Mutations in a minibinder against a Tox-REase-5 protein

The target was a Tox-REase-5 domain-containing protein from Burkholderiaceae.

Target sequence: MGPVNHSMPQLSAQYQQYVTGFPRGMEWIYMNKDFDGFQSSQCLLQEAKANYEFFFENNGKPNFMFLRGKGPKNHGKVKNRPAYERTRDQARGQSDIVRSSPPAKLNWYFMQLKFYTWATAEFAENGYAITMQFKPMNINQRVLR

Starting binder sequence: MKLEDVLKLPFKSVEDFEKLSKEDIDELKKKYKIKKITPFIDKSSGHPALSIIDKDGNLYLIYFVYGKVFTGRKKQ

Modelled complex:
Amino acid sequence: MGPVNHSMPQLSAQYQQYVTGFPRGMEWIYMNKDFDGFQSSQCLLQEAKANYEFFFENNGKPNFMFLRGKGPKNHGKVKNRPAYERTRDQARGQSDIVRSSPPAKLNWYFMQLKFYTWATAEFAENGYAITMQFKPMNINQRVLR
Amino acid sequence: MKLEDVLKLPFKSVEDFEKLSKEDIDELKKKYKIKKITPFIDKSSGHPALSIIDKDGNLYLIYFVYGKVFTGRKKQ
């Protein structure tokens, strides 16, 4: 059981609910790993990724905050792990468990196209057992008037 | 009940739960602060599951799918 975020962004919680269909605050555990959702009819574990646009430049390349985090400005203090490392470690850990657990499957859903595009190439290069899906969330209003 | 306590429950199947005596169930409820344990069949998949409500009102769903155990938790 990983630590529960004491402040989950509203958008991330909304996206997780949109992707998984479960109420906000629902969490799933398999083999001591956390997942955002589980669809029993498909034996499908789910992970929902939103709120990553800040980490990518307009040309789609990840920026230094994604790759390196806050950097070494916190001399003698605990440094935050870069989002790249957290994403890689999560994907590898989840993939290892799912690969050893047929017929369980794992989908990752991405709200933002840039993150989806980067992750698709990265995960393919590393051979993770994860099906990637770009799934934007429609949160806008009608253009009628 | 803590989520890690759910992982310690002695159930690898609904049958494991159904074999327990009333006294065993009462001890589990006391030890882990469980209010109610209800077996059911998930209609969308046909897989057996347990629903647990603890004394704080938190919901836990334990699915037994192809010999694997998947646990969901919703805090009240």
């Amino acid at each position: 059981m990983g630590p529960v975020n004491h402040s989950m962004p509203q958008l991330s919680a909304q996206y997780q609910q949109y992707v998984t269909g479960f109420p906000r605050g629902m969490e799933w555990i398999y083999m001591n790993k956390d997942f955002d959702g589980f669809q029993s009819s498909q034996c499908l574990l789910q992970e929902a990724k939103a709120n990553y646009e800040f980490f990518f430049e307009n040309n789609g390349k990840p920026n230094f905050m994604f790759l390196r985090g806050k950097g070494p400005k916190n001399h003698g203090k605990v440094k935050n792990r870069p989002a790249y490392e957290r994403t890689r470690d999560q994907a590898r850990g989840q993939s290892d468990i799912v690969r050893s657990s047929p017929p369980a499957k794992l989908n990752w859903y991405f709200m933002q196209l840039k993150f989806y595009t980067w992750a698709t190439a990265e995960f393919a290069e590393n051979g993770y057992a994860i099906t990637m899906q770009f799934k934007p969330m429609n949160i806008n209003q009608r253009v009628l008037r | 009940m803590k989520l890690e306590d759910v992982l310690k429950l002695p159930f690898k199947s609904v049958e494991d739960f159904e074999k327990l005596s009333k006294e065993d169930i009462d001890e589990l409820k006391k030890k882990y602060k469980i209010k109610k344990i209800t077996p059911f069949i998930d209609k969308s998949s046909g897989h057996p599951a347990l629903s647990i409500i603890d004394k704080d009102g938190n919901l836990y769903l334990i699915y037994f799918v192809y010999g694997k155990v998947f646990t969901g938790r919703k805090k009240q």

All structures, and all judgments of whether binding rose, fell or held steady, were computed rather than measured.

Candidate 1. D42M+F70G ranked far lower than the starting binder. In strand 1, binder D42 had hydrogen-bonded to target S40, while F70 in strand 4 had rested against target Y30, F38, C43 and L45. The mutant could not be placed reliably on the target. Glycine offered no side chain for that hydrophobic patch and methionine was a poor hydrogen-bond partner, so either loss could have mattered.

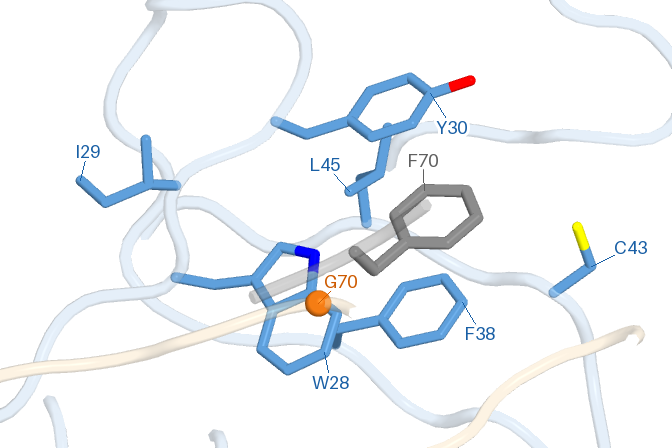
F70G near target Y30, F38, C43 and L45, with the old side chain in gray, the new residue in orange and target residues in blue. In every panel, a dashed line is a polar contact in that particular model; the discussion ignores those that don't recur across predictions.

Candidate 2. With V65L+F70L, computed binding went down. In strand 3, binder L65 kept target F38 but lost C43. Binder L70 kept target Y30 and F38 and reached W28, but gave up C43 and L45. Neighboring contacts also shifted. Both positions stayed hydrophobic, which suggested that shape mattered as well.

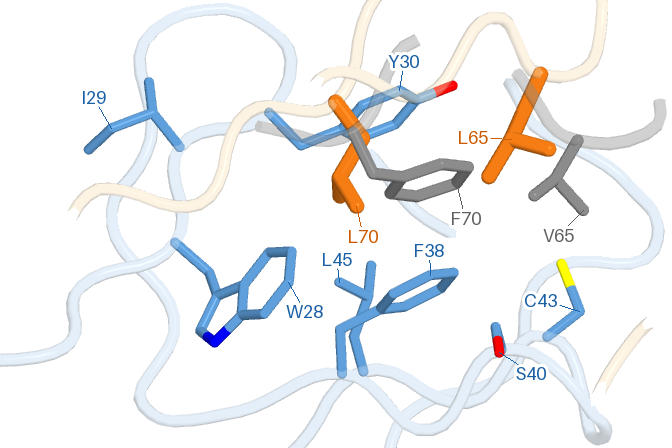
V65L+F70L beside target W28, Y30, F38, C43 and L45.

Candidate 3. L7F+L61P+Y63R was predicted to weaken binding. In helix 1, F7 packed against target I29, which leucine had only grazed. In strand 3, P61 still met target M26 and W28, and R63 still met target W28, F38 and S40. These contacts explained little, although proline may have strained the strand and arginine brought charge to an aromatic surface.

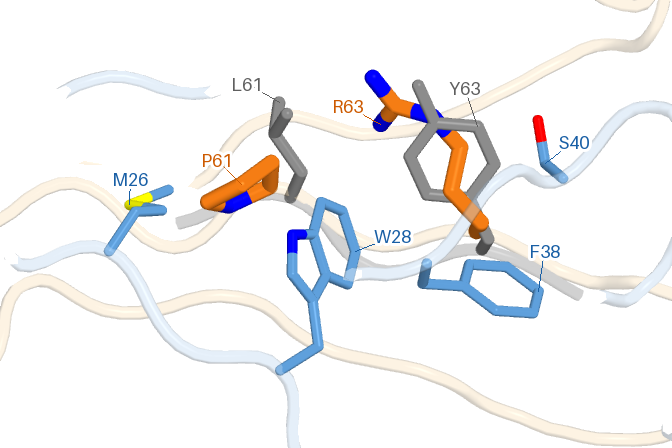
L61P+Y63R with target M26, W28, F38 and S40.

Candidate 4. Predicted affinity was lower for L61Y+T71W. Binder L61 had touched target M26 and W28, whereas tyrosine reached only M26. In strand 4, W71 kept the backbone hydrogen bond to target I29 and added packing against it. Either larger ring may have fitted poorly.

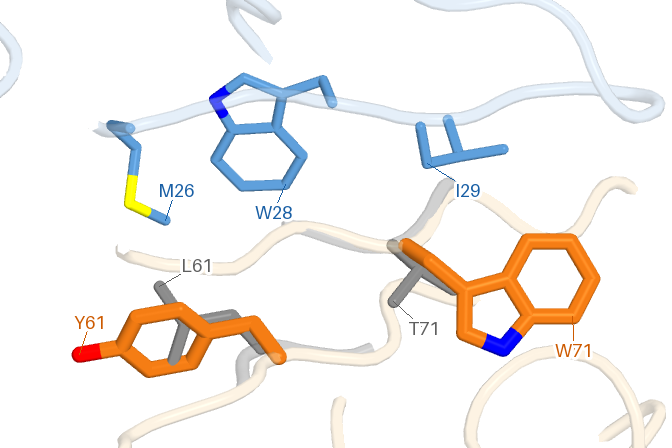
L61Y+T71W next to target M26, W28 and I29.

Candidate 5. S45E+F70Y sent computed binding sharply down. Binder loop residue S45 had hydrogen-bonded to target S40 and lain against S40 and S41, while binder F70 had covered the patch around target F38. No dependable model of the complex emerged, and the effect of a longer, charged loop residue could not be separated from that of the added hydroxyl.

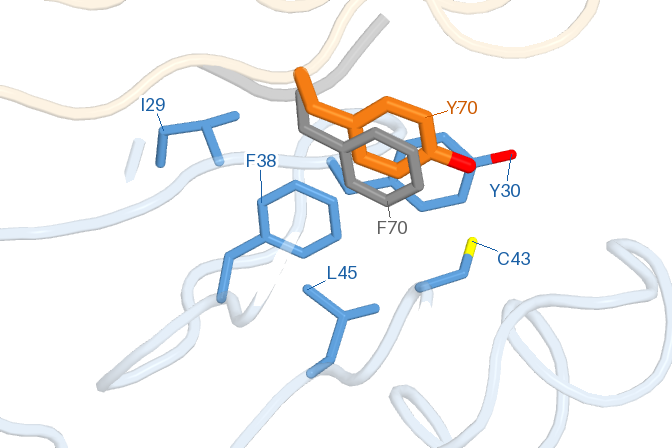
F70Y, laid onto the earlier design's pose, near target Y30, F38, C43 and L45.

Candidate 6. V14K+K68L ranked higher and became the parent sequence. Position 14, in helix 2, had no steady target contact before or after. In strand 4, L68 retained lysine's packing against target Y30 and S101 but lost its hydrogen bond to the backbone of target P102. Leucine may have covered the tyrosine ring without the cost of partly burying a charge, though a contribution from V14K could not be excluded.

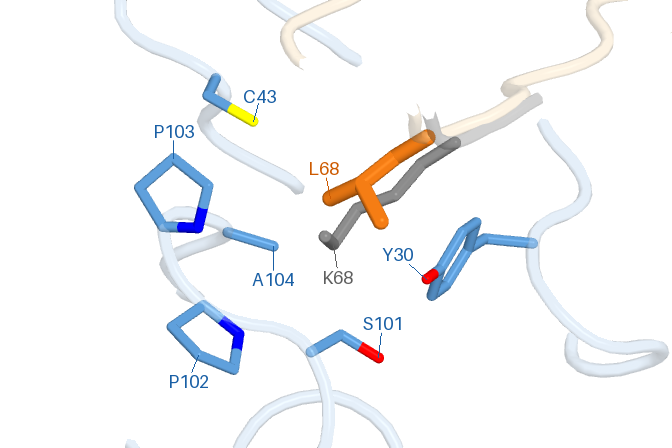
K68L among target Y30, S101, P102 and P103.

Candidate 7. L7M+D42K+K74L was predicted to weaken binding greatly. In the parent sequence, L7 had touched target I29, D42 had hydrogen-bonded to target S40, and K74 in strand 4 had lain against target P23 and M26. The mutant's placement was too uncertain to read. Lysine could not accept a hydrogen bond as aspartate could, which was one possible cause.

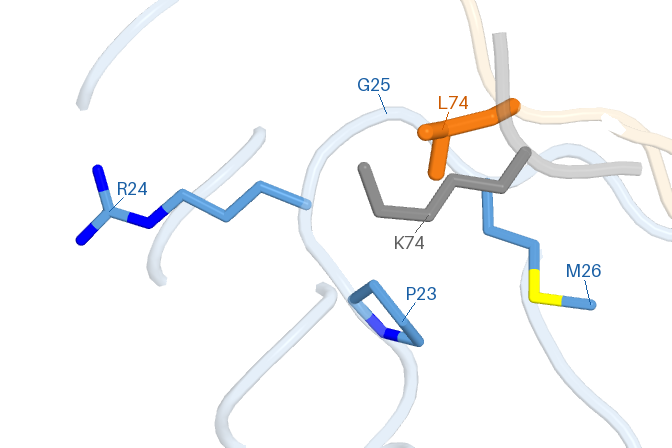
K74L alongside target P23, R24, G25 and M26.

Candidate 8. Predicted affinity was much lower with L68F+F70I+R73H, all in strand 4. F68 kept target Y30 and exchanged S101 for C43. Binder I70 held target Y30 and F38 but no longer reached C43 or L45. Binder H73 kept the backbone pairing with target E27, and another hydrogen bond replaced arginine's packing. Reduced coverage at position 70 plausibly contributed, as in candidate 2.

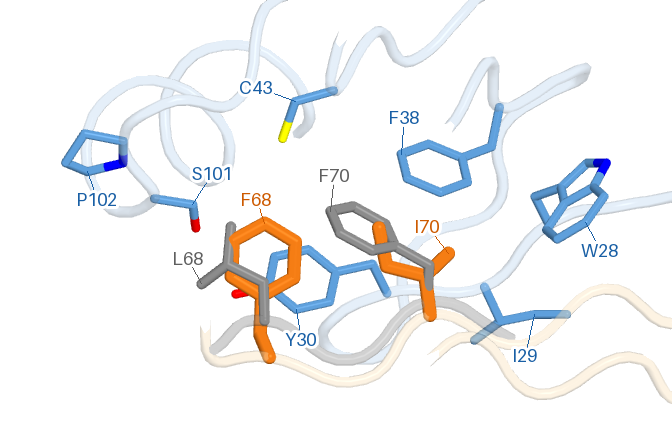
L68F+F70I with target Y30, F38, C43 and S101.

Candidate 9. L68V+G72S ranked far below the parent sequence. Binder L68 had packed against target Y30 and S101, and G72, also in strand 4, had just brushed target M26, E27 and W28. Modelling gave no trustworthy bound arrangement. Valine may have been too short, or serine may have crowded the place where binder and target strands paired.

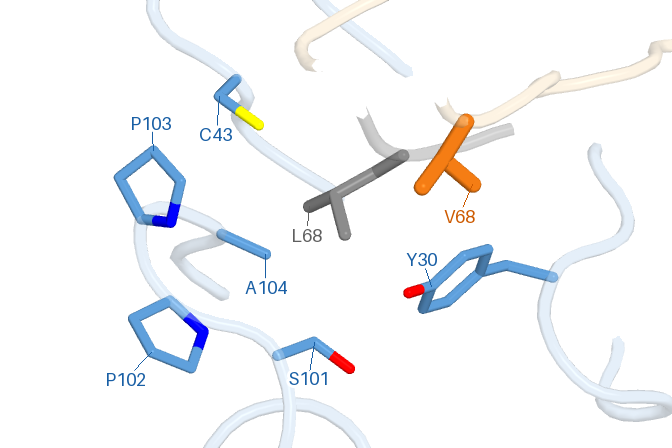
L68V near target Y30, C43, S101 and P102.

Candidate 10. Computed binding fell steeply with L7V+L59I+T71R. V7 lost leucine's contact with target I29, while R71 packed against that residue and kept the backbone bond. Position 59 in strand 3, previously without a steady contact, now met target W28. Elsewhere, binder Y66 gained contacts, but L3, L61 and Y63 lost target I29, M26 and W28, respectively. Those losses along the target's edge may have outweighed the gains.

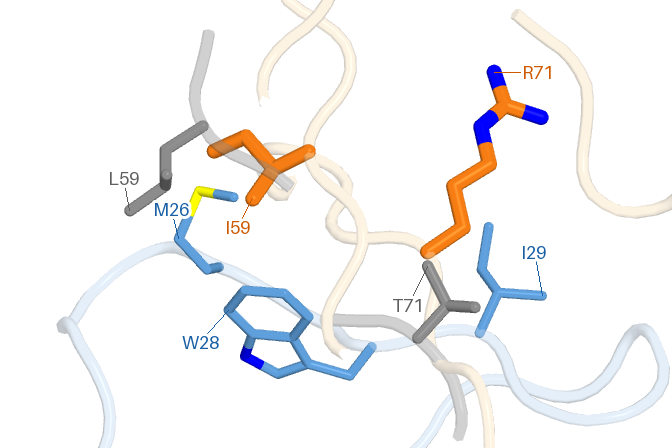
L59I+T71R beside target M26, W28 and I29.

Candidate 11. D24N+K43P+T71I was predicted to strengthen binding and was carried forward. Positions 24, in helix 3, and 43, in a loop, made no lasting target contact in either form. I71 kept threonine's backbone bond to target I29. Binder S45 lost its hydrogen bond to target S40 and its contact with S41, and binder L61 lost target W28, so the contacts did not explain the gain. Proline may have stiffened the loop, or isoleucine may have suited the strand.

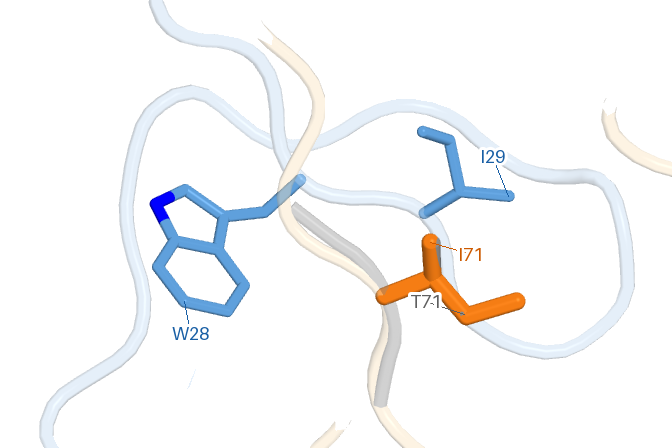
T71I next to target W28 and I29.

Candidate 12. Y66F+K74R left predicted affinity about the same, and the parent sequence was retained. Binder loop residue F66 kept target P103 but lost C43. Binder R74 moved from target P23 to M26 and hydrogen-bonded to the backbone of target R24, while binder L61 regained target W28. These conservative mutations appeared to trade contacts of similar worth.

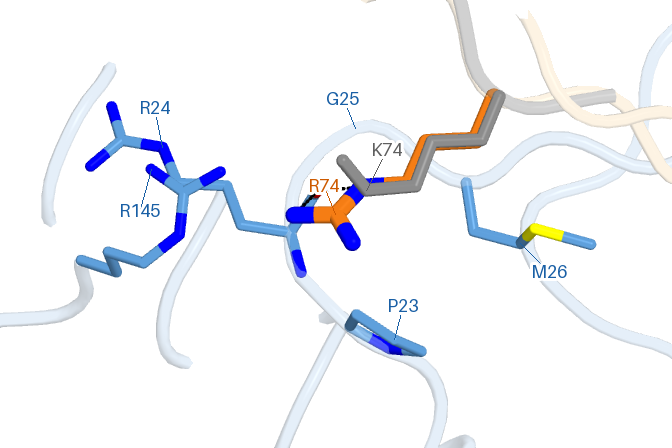
K74R among target P23, R24, M26 and R145.

Candidate 13. S45T+L68N+K74W ranked much lower. Binder T45 touched target S41 in place of S40. Binder N68 still met target Y30 and added a hydrogen bond to it, but lost S101. Binder W74 left target P23 for M26 and the R24 backbone, much as arginine had. That resemblance cast some suspicion on the other mutations, although tryptophan also removed a charge.

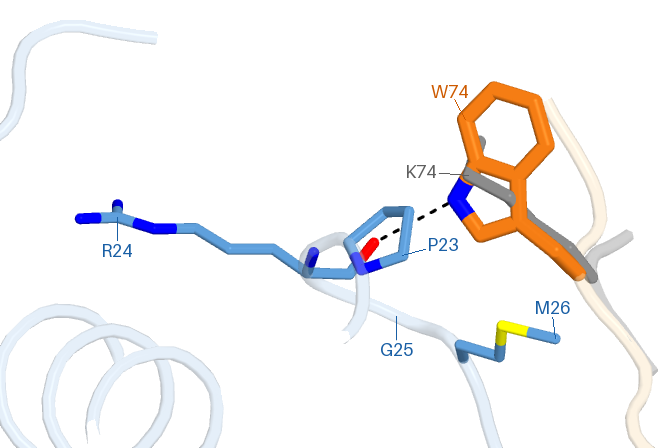
K74W with target P23, R24, G25 and M26.

Candidate 14. For V65M+F70Y, predicted affinity was lower. M65 added target S40 to valine's contacts with F38 and C43, and binder Y70 touched the same residues as phenylalanine. The contacts gave no clear cause. Methionine's flexibility, or a hydroxyl in a largely nonpolar patch, may have carried a cost.

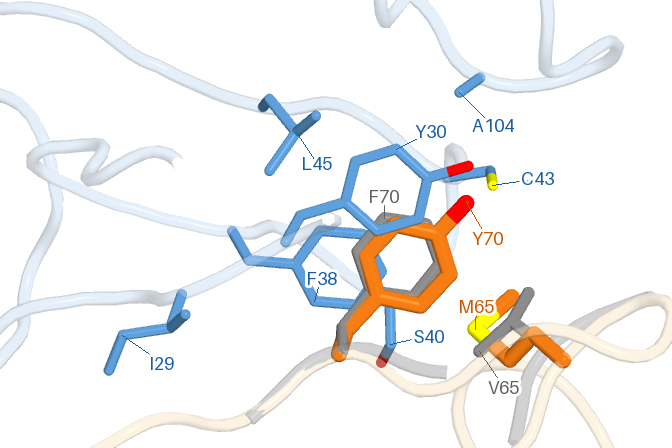
V65M+F70Y near target Y30, F38, S40, C43 and L45.

Candidate 15. V65T+R73H lowered computed binding. T65 kept target F38 and C43 and added S40, but brought a polar group to a hydrophobic surface. Binder H73 preserved the backbone bond to target E27 while losing arginine's packing and salt bridge there. Either change could have been responsible, and new hydrogen bonds from binder S45 and H47 to target S40 did not compensate.

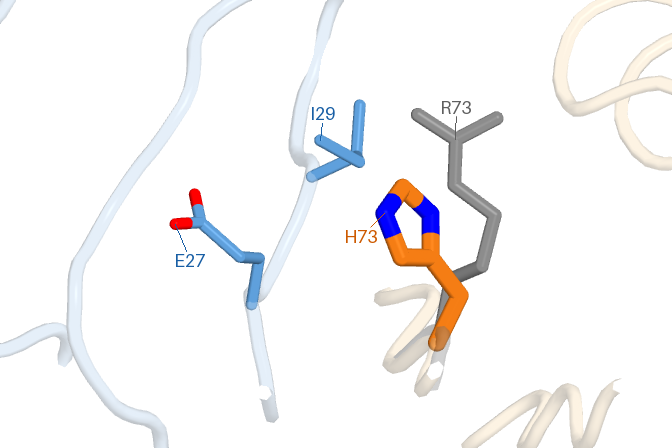
R73H beside target E27 and I29.

Candidate 16. Y66R+I71Y was predicted to weaken binding substantially. R66 stayed on target P103 but lost C43. Binder Y71 kept the backbone bond to target I29 and gained packing there, while binder L61 and K74 lost target M26 and P23, respectively. As with tryptophan and arginine, a large residue at position 71 accompanied lost contact at position 61, hinting that bulk disturbed the fit.

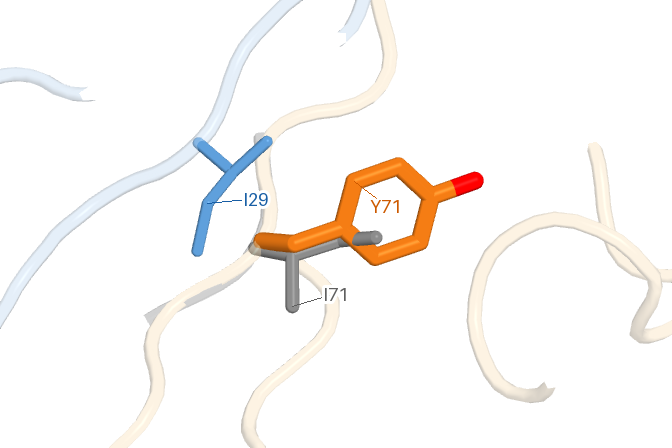
I71Y alongside target I29.

Candidate 17. With K33N+Y63F, computed binding went up, and this became the parent sequence. Loop position 33 had no consistent target contact either way. F63 met target W28, F38 and S40 just as tyrosine had, and binder Y66 lost target C43, so no new contact accounted for the result. Removing the hydroxyl may have made the ring easier to bury, but Y63F was not tested alone.

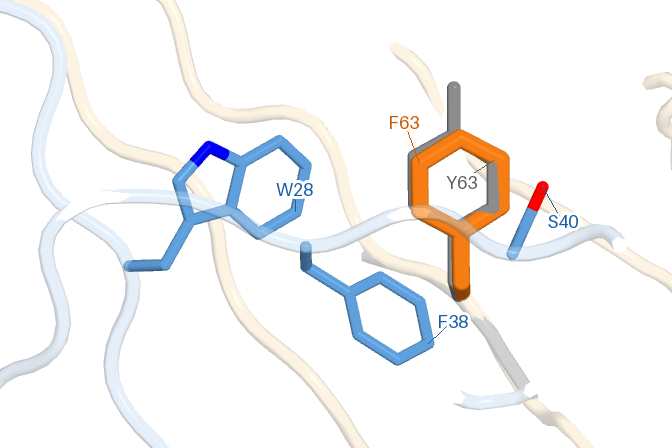
Y63F with target W28, F38 and S40.

Candidate 18. S44Q+V65L ranked about level with the parent sequence and was not kept. In the binder loop, Q44 packed against target S41, which serine had only skimmed. L65 kept target F38 and C43 and added S40, and binder Y66 recovered target C43. Leucine seemed tolerable here, pointing toward F70L as the liability in candidate 2, though the backgrounds differed.

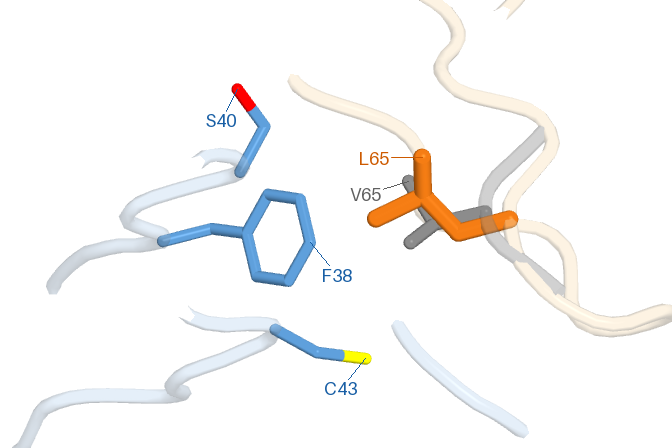
V65L next to target F38, S40 and C43.

The best design was candidate 17, carrying V14K+D24N+K33N+K43P+Y63F+K68L+T71I. It ranked far higher than the starting binder, and its interface was predicted with confidence.

Final binder sequence: MKLEDVLKLPFKSKEDFEKLSKENIDELKKKYNIKKITPFIDPSSGHPALSIIDKDGNLYLIFFVYGLVFIGRKKQ

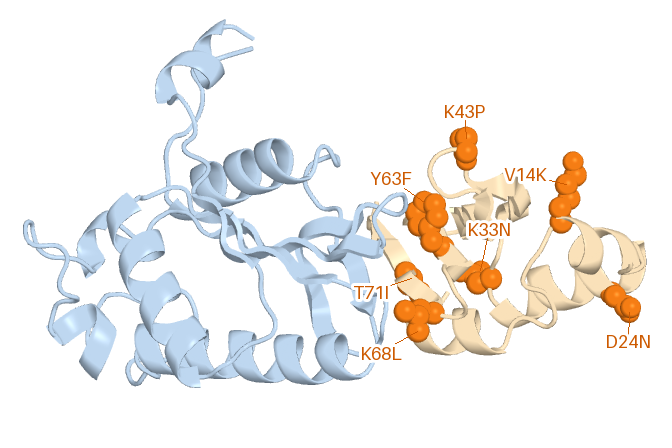
The whole final complex, with the target in pale blue, the binder in pale orange and side chains that differ from the start as orange spheres.

The predictions favored a binder that paired strand 4 with target E27 and I29, through the backbones of positions 73 and 71, and covered the adjacent aromatic surface with nonpolar side chains. Phenylalanine was preferred at position 70, over target Y30, F38, C43 and L45. The best design also placed F63 on target W28 and F38, V65 on target F38 and C43, and L68 on target Y30 and S101, with isoleucine at 71. Around the rim, it kept R73 salt-bridged to target E27, D42 hydrogen-bonded to target S40, L3 on target I29, L61 on target M26, an aromatic ring at 66 on target P103, and a long basic residue at 74.

The predictions disfavored every candidate that replaced binder F70, even with tyrosine, or that replaced D42, L61, G72 or R73. They also went against bulky residues at 71, arginine at 63 or 66, threonine or methionine at 65, glutamate or threonine at 45, and valine, phenylalanine or asparagine at 68. Because mutations always came in groups, these preferences remained inferences. Added contacts often failed to raise predicted affinity, and the candidates that ranked higher all made an interface side chain less polar while preserving F70 and the strand pairing.